The target is a nucleotide pyrophosphohydrolase: MRHYGELEALVIAWAAQKGILENGTPRAQAMKTWEETDELITAIENDNREEVIDALGDILVTIIIQAEMQGLKLVDCLESAYNVIAKRTGKMVDGQFVKDK

The starting antibody Fv, with each chain numbered sequentially: VH: EVQLQESGPSLVKPSQTLSLTCSVTGDSITNKFWSWIRKFPGNKLEYMGYINFDGRTYYHPSLKSRISITRDTSKNQYYLQLNSVTTEDTATYYCASQFSFVWGAGTTVTVSS VL: DIVLTQSPATLSVTPGDSVSLSCRASQSVELSLHWYQQKSHESPRLLIKYASIRNSGIPSRFSGSGSGTDFTLSINSVETEDFGMYFCQQSYSKPYTFGGGTKLEIK

Folding the sequences together gives this model.
Amino acid sequence: MRHYGELEALVIAWAAQKGILENGTPRAQAMKTWEETDELITAIENDNREEVIDALGDILVTIIIQAEMQGLKLVDCLESAYNVIAKRTGKMVDGQFVKDK
Amino acid sequence: EVQLQESGPSLVKPSQTLSLTCSVTGDSITNKFWSWIRKFPGNKLEYMGYINFDGRTYYHPSLKSRISITRDTSKNQYYLQLNSVTTEDTATYYCASQFSFVWGAGTTVTVSS
Amino acid sequence: DIVLTQSPATLSVTPGDSVSLSCRASQSVELSLHWYQQKSHESPRLLIKYASIRNSGIPSRFSGSGSGTDFTLSINSVETEDFGMYFCQQSYSKPYTFGGGTKLEIK
């Protein structure tokens, strides 16, 4: 099992090799993230463990590529989000965390 | 297939503003990142900054107070403005595509009295 | 700022020799390291992107290797058209930076 940072770098290089960074657009890449999320929902509804694993990986691949397209480090985006959620309060409602007003 | 061409003055006086235009063909500037890079005498290269697909910019910290990168999507052009130039700004200026790694031919700008 | 140190500064060779050019980063840039060639009076030409991916149209005698902090551009059997300046560039962390260059010249 390779370390996450190594896999992230390999995904970026793969995207470059395939021409995704050169010929893709940030908008089109965001649509790919949406498509993979839809596939995850389908995999959950079908109780298909193998497809859940694939969809989670594919979502992450699309997000890694998007960050590179934006000139961002994905870890910085995650740190920014974590700094917000670390202060968040709320409770569980119907299987989802609902933040306080 | 993407082609970039710089245009602007070859001579600028100290304290004036350097203004350059990059004309892009073969792609829309609303699809990608578009950069300015300069090469000083002595072969030192400096990445000056970029304008991305939605018009947001990034500038090298050492230039932040005097650089501006803008665009005109209807002309498919983007621009460099560098205020308060000195002789140390003498360089060859290139426009470039961030992920296609395509560079324009470059334009040499001399800052001199 | 990530400093890229290229060595040697100048490399004098005879056509037909095989050479290696070094680029060392002051901290990890993972695979986000690119190699350019610049001949006199020309703009830079991308040779290798993301450490090891040869750009379209670049002869197979050019290859790149490395990751993290230590990178190598290799030229197998140098041709007369290969003489010029070689730069590495990182796009891992802003500000993006270039190495100081290696001049490849005829012995």
């Amino acid at each position: 099992m390779r370390h996450y940072g190594e896999l992230e770098a390999l995904v970026i290089a793969w995207a470059a090799q395939k021409g995704i960074l050169e010929n893709g657009t940030p908008r089109a890449q965001a649509m790919k993230t949406w498509e993979e999320t839809d596939e995850l929902i389908t995999a959950i509804e079908n109780d298909n463990r193998e497809e859940v694993i694939d969809a989670l990986g594919d979502i992450l691949v699309t997000i890694i590529i998007q960050a590179e397209m934006q000139g961002l480090k994905l870890v910085d985006c995650l740190e920014s989000a974590y700094n917000v959620i670390a202060k968040r309060t709320g409770k569980m409602v119907d299987g989802q965390f609902v933040k306080d007003k | 297939e993407v082609q970039l061409q710089e245009s602007g003055p070859s001579l600028v006086k100290p304290s004036q503003t350097l203004s350059l235009t990059c004309s892009v063909t073969g792609d829309s500037i609303t699809n990608k990142f578009w950069s300015w890079i300069r090469k000083f005498p002595g072969n030192k290269l400096e990445y000056m900054g970029y304008i991305n697909f939605d018009g947001r910019t990034y500038y090298h910290p050492s230039l932040k107070s005097r650089i501006s990168i803008t665009r005109d999507t209807s002309k498919n052009q983007y621009y460099l403005q560098l205020n308060s130039v000195t002789t140390e700004d003498t360089a060859t200026y290139y426009c470039a595509s961030q992920f296609s790694f395509v560079w324009g031919a470059g334009t040499t700008v001399t800052v001199s009295s | 700022d990530i400093v890229l140190t290229q060595s040697p500064a100048t490399l004098s060779v005879t056509p037909g020799d095989s050479v290696s050019l070094s680029c060392r980063a002051s901290q990890s840039v993972e695979l986000s390291l690119h190699w350019y060639q610049q001949k006199s009076h020309e703009s830079p030409r991308l040779l290798i992107k993301y450490a090891s991916i040869r750009n379209s149209g670049i002869p197979s005698r050019f290859s790149g290797s490395g990751s993290g902090t230590d990178f190598t551009l290799s030229i197998n059997s140098v041709e007369t058209e290969d003489f010029g300046m070689y730069f590495c560039q990182q796009s891992y962390s802003k500000p993006y930076t270039f190495g100081g260059g290696t001049k490849l010249e005829i012995k």

Nothing here has been measured; all structures and outcomes are computed predictions.

The first trial puts isoleucine in place of heavy-chain Asn52, asparagine in place of heavy-chain Phe99, arginine in place of heavy-chain Ser100 and isoleucine in place of light-chain Tyr50. Predicted affinity decreases sharply, and the antibody cannot be reliably placed. In the starting design, our initial template, light-chain Tyr50 lies against target Ile12, Ala13, Ala16 and Leu21 and hydrogen-bonds to Glu68, while Phe99 touches Leu21, Glu68 and Met69. Losing both rings probably leaves this largely nonpolar surface poorly covered.

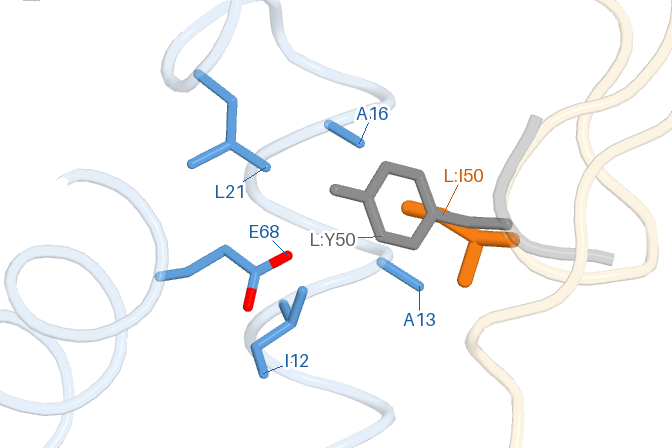
Isoleucine (new, orange) in place of light-chain Tyr50 (old, gray), overlaid on the template's pose near target Ile12, Leu21 and Glu68 (blue). The close-ups each come from a single predicted structure, whose polar contacts are dashed; some don't hold up in repeat predictions, and the text doesn't count them.

Next come leucine in place of heavy-chain Lys32 and isoleucine in place of heavy-chain Phe33. Predicted affinity is essentially unchanged, so the template stays. Leu32 trades a hydrogen bond to the backbone of target Glu22 for contact with Pro26 and Met69. Ile33 only grazes the Met69–Gly71 stretch where the phenyl ring rested. The new hydrophobic contacts may offset the losses.

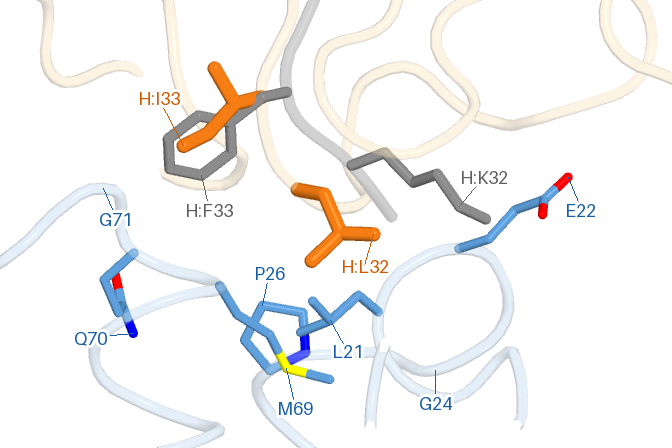
Leucine and isoleucine in place of heavy-chain Lys32 and Phe33, with target Glu22, Pro26 and Met69–Gly71.

With leucine in place of heavy-chain Asn52 and glutamine in place of light-chain Tyr92, the antibody is predicted to bind more tightly and becomes the template. Asn52 had no stable contact, whereas Leu52 reaches target Gln70, which also gains a hydrogen bond from heavy-chain Arg56. Gln92 rests against target Lys73 as the tyrosine did, and light-chain Glu30 no longer sits close to the like-charged target Glu8. Either mutation could be responsible.

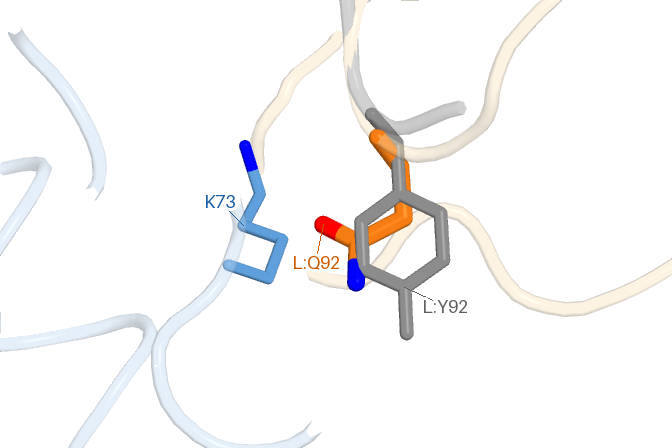
Glutamine in place of light-chain Tyr92, beside target Lys73.

The fourth trial combines tyrosine in place of heavy-chain Phe33, isoleucine in place of heavy-chain Leu52, threonine in place of light-chain Glu30 and histidine in place of light-chain Tyr50. It is far inferior by the score, with no dependable pose. Histidine is smaller and more polar than tyrosine and may cover target Ile12 and Leu21 poorly, but the residues touching Gly71, Gln70 and Ala9 change too.

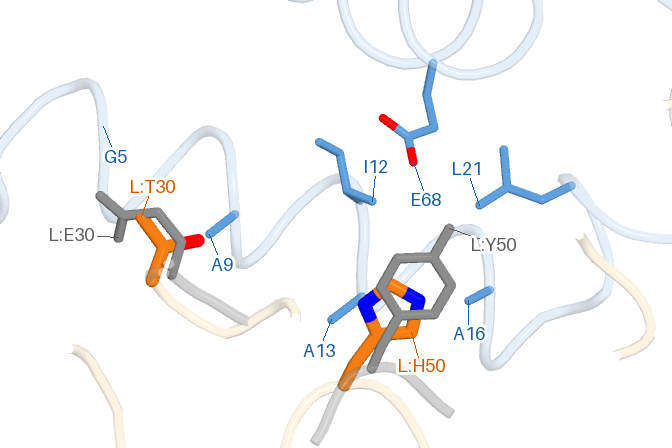
Histidine and threonine in place of light-chain Tyr50 and Glu30, with target Ala9, Ile12, Leu21 and Glu68.

Phenylalanine in place of light-chain Lys49, together with tryptophan in place of light-chain Tyr50, is predicted to destabilize the complex severely. The binding geometry becomes uncertain. Lys49, a framework residue, only brushed target Ala16, so suspicion falls on position 50. Tryptophan is aromatic but differently shaped, and lacks the hydroxyl suited to target Glu68.

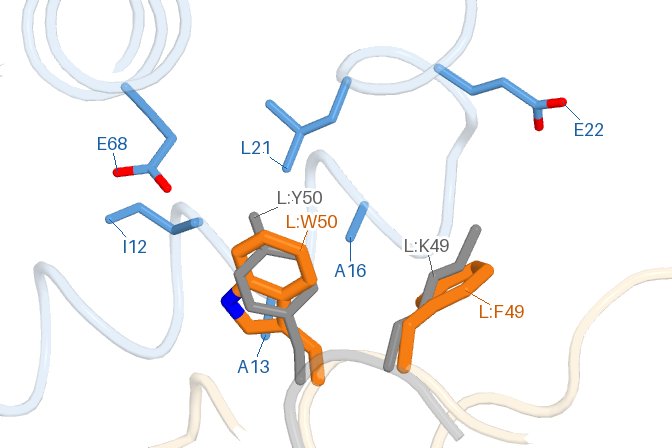
Phenylalanine and tryptophan in place of light-chain Lys49 and Tyr50, near target Ala16, Leu21 and Glu68.

Then we have glutamate in place of heavy-chain Phe99 and asparagine in place of light-chain Gln92. The variant is predicted to bind much more weakly and finds no convincing pose. A carboxylate at 99 would face target Leu21, Met69 and the acidic Glu68, probably a poor exchange for a ring. The shorter Asn92 might also fall short of target Lys73.

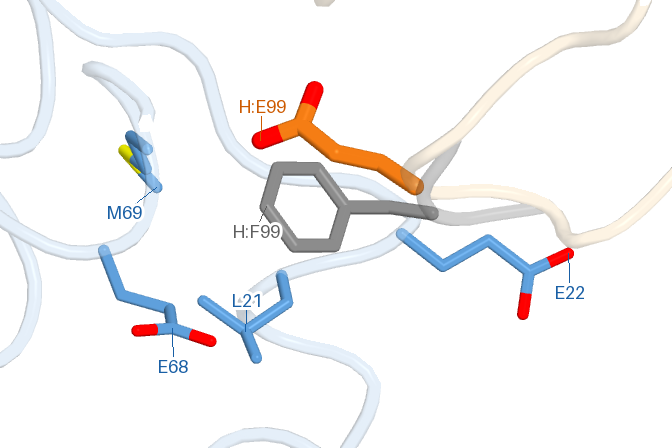
Glutamate in place of heavy-chain Phe99, overlaid on the template's pose near target Leu21, Glu68 and Met69.

The seventh trial has isoleucine in place of heavy-chain Phe99 and proline in place of light-chain Tyr50. Predicted affinity decreases steeply, and the docking is unresolved. Both replacements are nonpolar, so hydrophobicity alone seems insufficient around target Leu21. Neither offers a broad, flat face, and proline cannot hydrogen-bond to target Glu68.

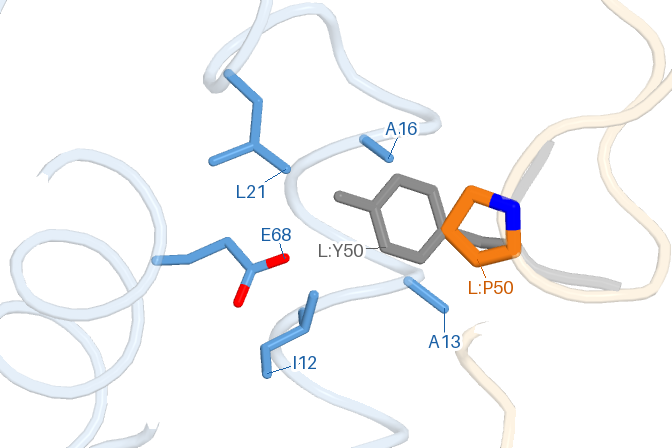
Proline in place of light-chain Tyr50, overlaid on the template's pose near target Ile12, Leu21 and Glu68.

Proline in place of light-chain Tyr50 recurs, now with aspartate in place of light-chain Glu30, tyrosine in place of heavy-chain Phe33 and lysine in place of heavy-chain Arg56. By the score this is greatly inferior, again without a trustworthy pose. The other mutations are conservative, although Arg56 supplied a hydrogen bond to target Gln70. Keeping heavy-chain Phe99 does not rescue the design, which points toward the missing Tyr50.

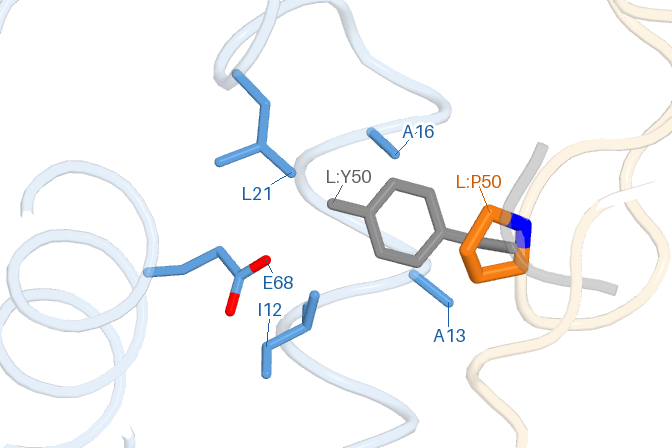
Proline in place of light-chain Tyr50, with target Ile12, Ala13, Ala16, Leu21 and Glu68.

Valine in place of heavy-chain Leu52 and isoleucine in place of heavy-chain Phe53 are together predicted to destabilize the complex strongly, leaving its arrangement in doubt. Both original residues lean on target Gln70, and Phe53 also covers Pro26. Aromatic rings pack well against proline, and the smaller, beta-branched replacements may not span this surface.

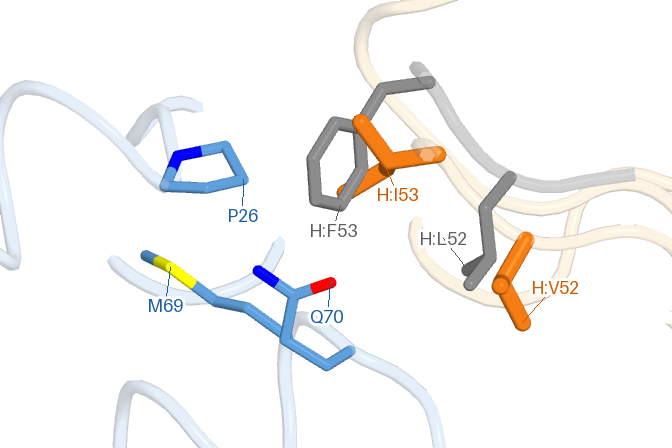
Valine and isoleucine in place of heavy-chain Leu52 and Phe53, near target Pro26 and Gln70.

The tenth trial introduces arginine in place of heavy-chain Lys32 and tryptophan in place of light-chain Tyr96. Predicted affinity increases, and the template takes on both. Lysine bonded to the backbone of target Glu22; arginine, with more donors, bonds to the backbones of both Glu22 and Gly24 and touches Asn23. Trp96 settles onto target Gly71, which tyrosine scarcely reached, plausibly because a glycine leaves room for a large ring. Light-chain Ser32 also gains a hydrogen bond to target Lys73, and light-chain Tyr50 now packs against Glu68.

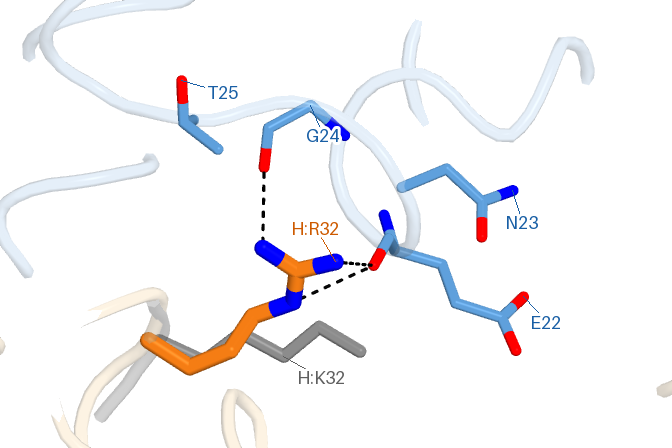
Arginine in place of heavy-chain Lys32, beside the target's Glu22–Thr25 loop.

A variant with lysine in place of heavy-chain Arg32, glycine in place of heavy-chain Ser100, leucine in place of light-chain Arg54 and tyrosine in place of light-chain Gln92 is predicted to bind more weakly. Positions 100 and 54 make no lasting contact before or after, and Tyr92 still touches target Lys73. The likelier costs are the lost hydrogen bonds, from heavy-chain 32 to target Gly24, heavy-chain Arg56 to Gln70 and light-chain Ser32 to Lys73, and the lost contact of heavy-chain Phe99 with Leu21.

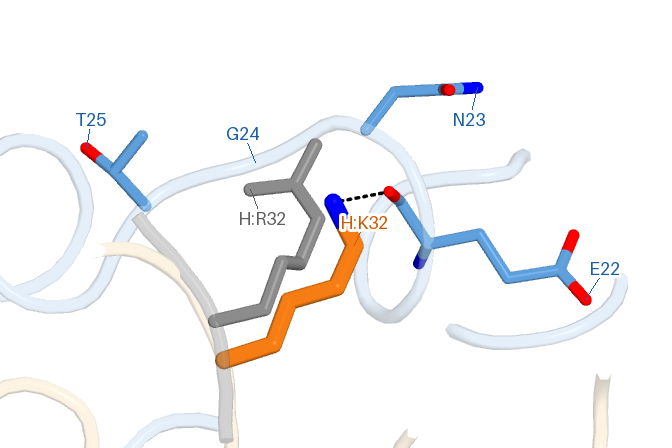
Lysine in place of heavy-chain Arg32, with target Glu22 and Gly24.

Now take tyrosine in place of heavy-chain Asn31 and aspartate in place of light-chain Gln92. Predicted affinity decreases markedly. The new contacts do not explain this, since Tyr31 packs against target Thr25 and Asp92 forms a salt bridge with Lys73. However, light-chain Ser32 loses its bond to Lys73 and light-chain Tyr50 its packing against Glu68, so the local gains may disturb the wider fit.

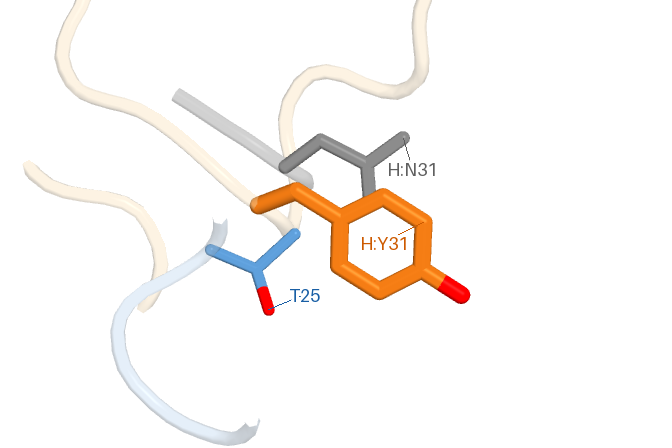
Tyrosine in place of heavy-chain Asn31, beside target Thr25.

Methionine in place of heavy-chain Gln98, paired with isoleucine in place of light-chain Leu31, gives a design far inferior by the score and of uncertain pose. Gln98 had no consistent contact, while Leu31 lay on target Ala9 and Leu10. Moving the side-chain branch might spoil the fit to that helix, but an effect of Met98 on its own loop is also possible.

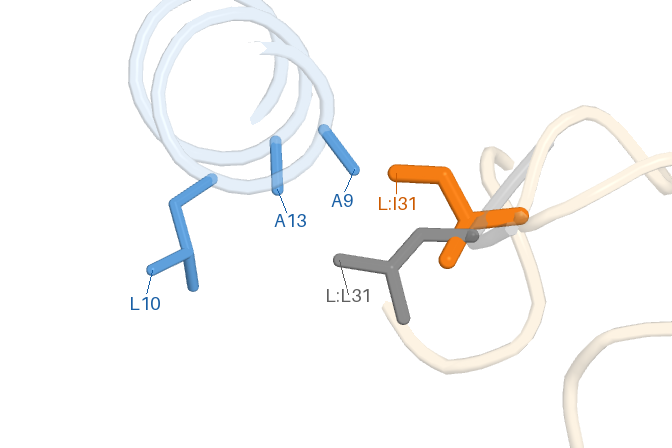
Isoleucine in place of light-chain Leu31, near target Ala9, Leu10 and Ala13.

The fourteenth trial puts histidine in place of heavy-chain Tyr50, tyrosine in place of heavy-chain Phe99, methionine in place of heavy-chain Ser100 and glutamine in place of light-chain Ser91. The set is predicted to stabilize the complex and gives the new template. Tyr99 keeps a ring on target Leu21 and Glu68, though not Met69. His50 and Gln91 hardly meet the target, Met100 makes no steady contact, and the bonds from Ser91 to target Lys73 and heavy-chain Arg56 to Gln70 disappear. The benefit may be indirect: in the heavy chain, Gln98 now bonds to the backbone of target Leu21, Phe101 meets Glu22 and Phe33 regains Gln70.

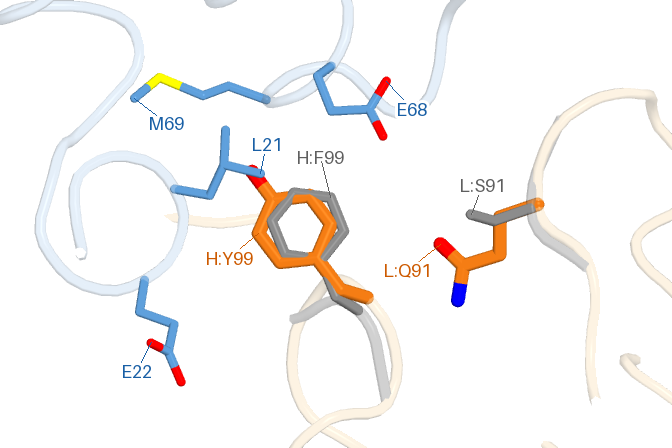
Tyrosine in place of heavy-chain Phe99 and glutamine in place of light-chain Ser91, with target Leu21, Glu68 and Met69.

With lysine in place of heavy-chain Arg32 and tyrosine in place of light-chain Gln92, both reversions, predicted affinity decreases greatly. Lysine holds the backbone of target Glu22 but not Gly24, Tyr92 only skims Lys73, and light-chain Ser32 loses its bond to that lysine. This supports keeping Arg32 and Gln92, without separating their contributions.

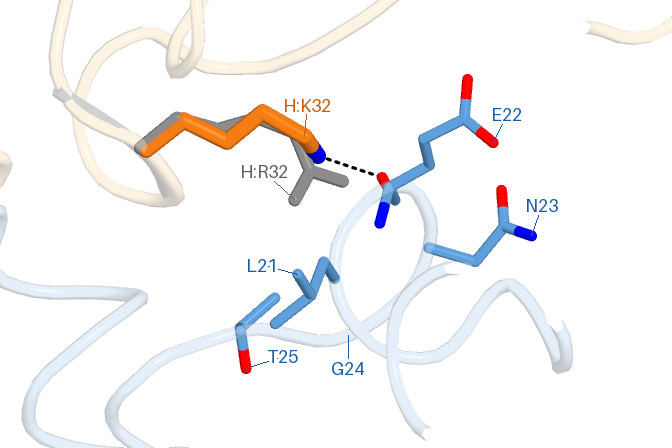
Lysine in place of heavy-chain Arg32, beside target Leu21–Thr25.

Another trial brings glutamate in place of heavy-chain Arg32, threonine in place of heavy-chain Phe33, leucine in place of heavy-chain Phe53 and threonine in place of light-chain Glu30. It is predicted to bind far more weakly, with no reliable orientation. Glutamate cannot donate arginine's hydrogen bonds and may be repelled by target Glu22. The rings covering target Pro26 and Met69–Gly71 go too, and the contact with Ala9 is at risk.

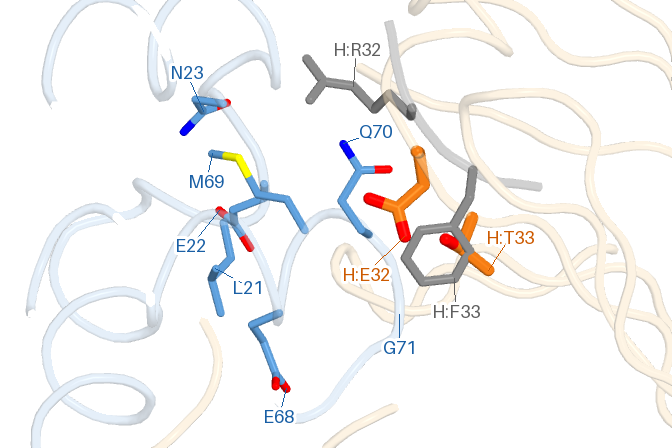
Glutamate and threonine in place of heavy-chain Arg32 and Phe33, near target Glu22 and Met69–Gly71.

The best design overall is the template from the fourteenth trial: VH: EVQLQESGPSLVKPSQTLSLTCSVTGDSITNRFWSWIRKFPGNKLEYMGHILFDGRTYYHPSLKSRISITRDTSKNQYYLQLNSVTTEDTATYYCASQYMFVWGAGTTVTVSS VL: DIVLTQSPATLSVTPGDSVSLSCRASQSVELSLHWYQQKSHESPRLLIKYASIRNSGIPSRFSGSGSGTDFTLSINSVETEDFGMYFCQQQQSKPWTFGGGTKLEIK

It carries heavy-chain Arg32, His50, Leu52, Tyr99 and Met100 and light-chain Gln91, Gln92 and Trp96. It is far superior to the start by the score, though its modelled interface is only moderately certain.

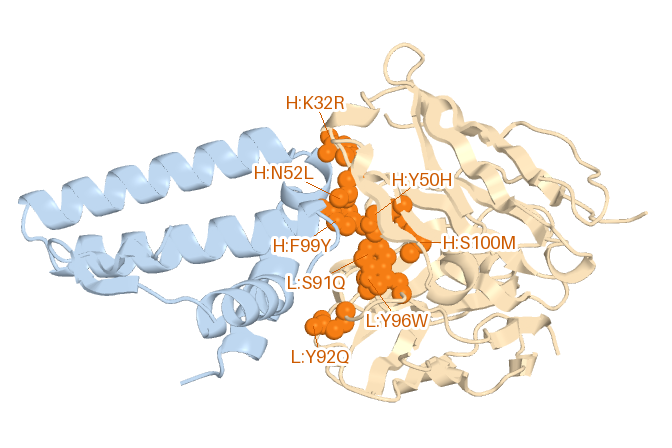
The final complex, with the target pale blue, the antibody pale orange and side chains that differ from the start as orange spheres.

No mutation was tested alone, so the lessons rest on patterns. The predictions favor tyrosine at light-chain 50 and an aromatic ring at heavy-chain 99, both packed around target Leu21 and Glu68. They favor arginine at heavy-chain 32 to bond the backbone of the Glu22–Gly24 loop, with light-chain Lys49 pairing with Glu22. Target Pro26 and Met69–Gly71 appear to suit bulky hydrophobic residues, here heavy-chain Phe33, Leu52 and Phe53 and light-chain Trp96, although Ile33 is tolerated alongside Leu32. Light-chain Leu31 covers target Ala9 and Leu10, while Lys73 seems best served by the neutral, polar light-chain Gln92 and Ser32. The predictions argue against replacing light-chain Tyr50, removing the ring at heavy-chain 99, placing acids near target Glu22 or Glu68, and adding a salt bridge to Lys73 at the expense of the surrounding contacts.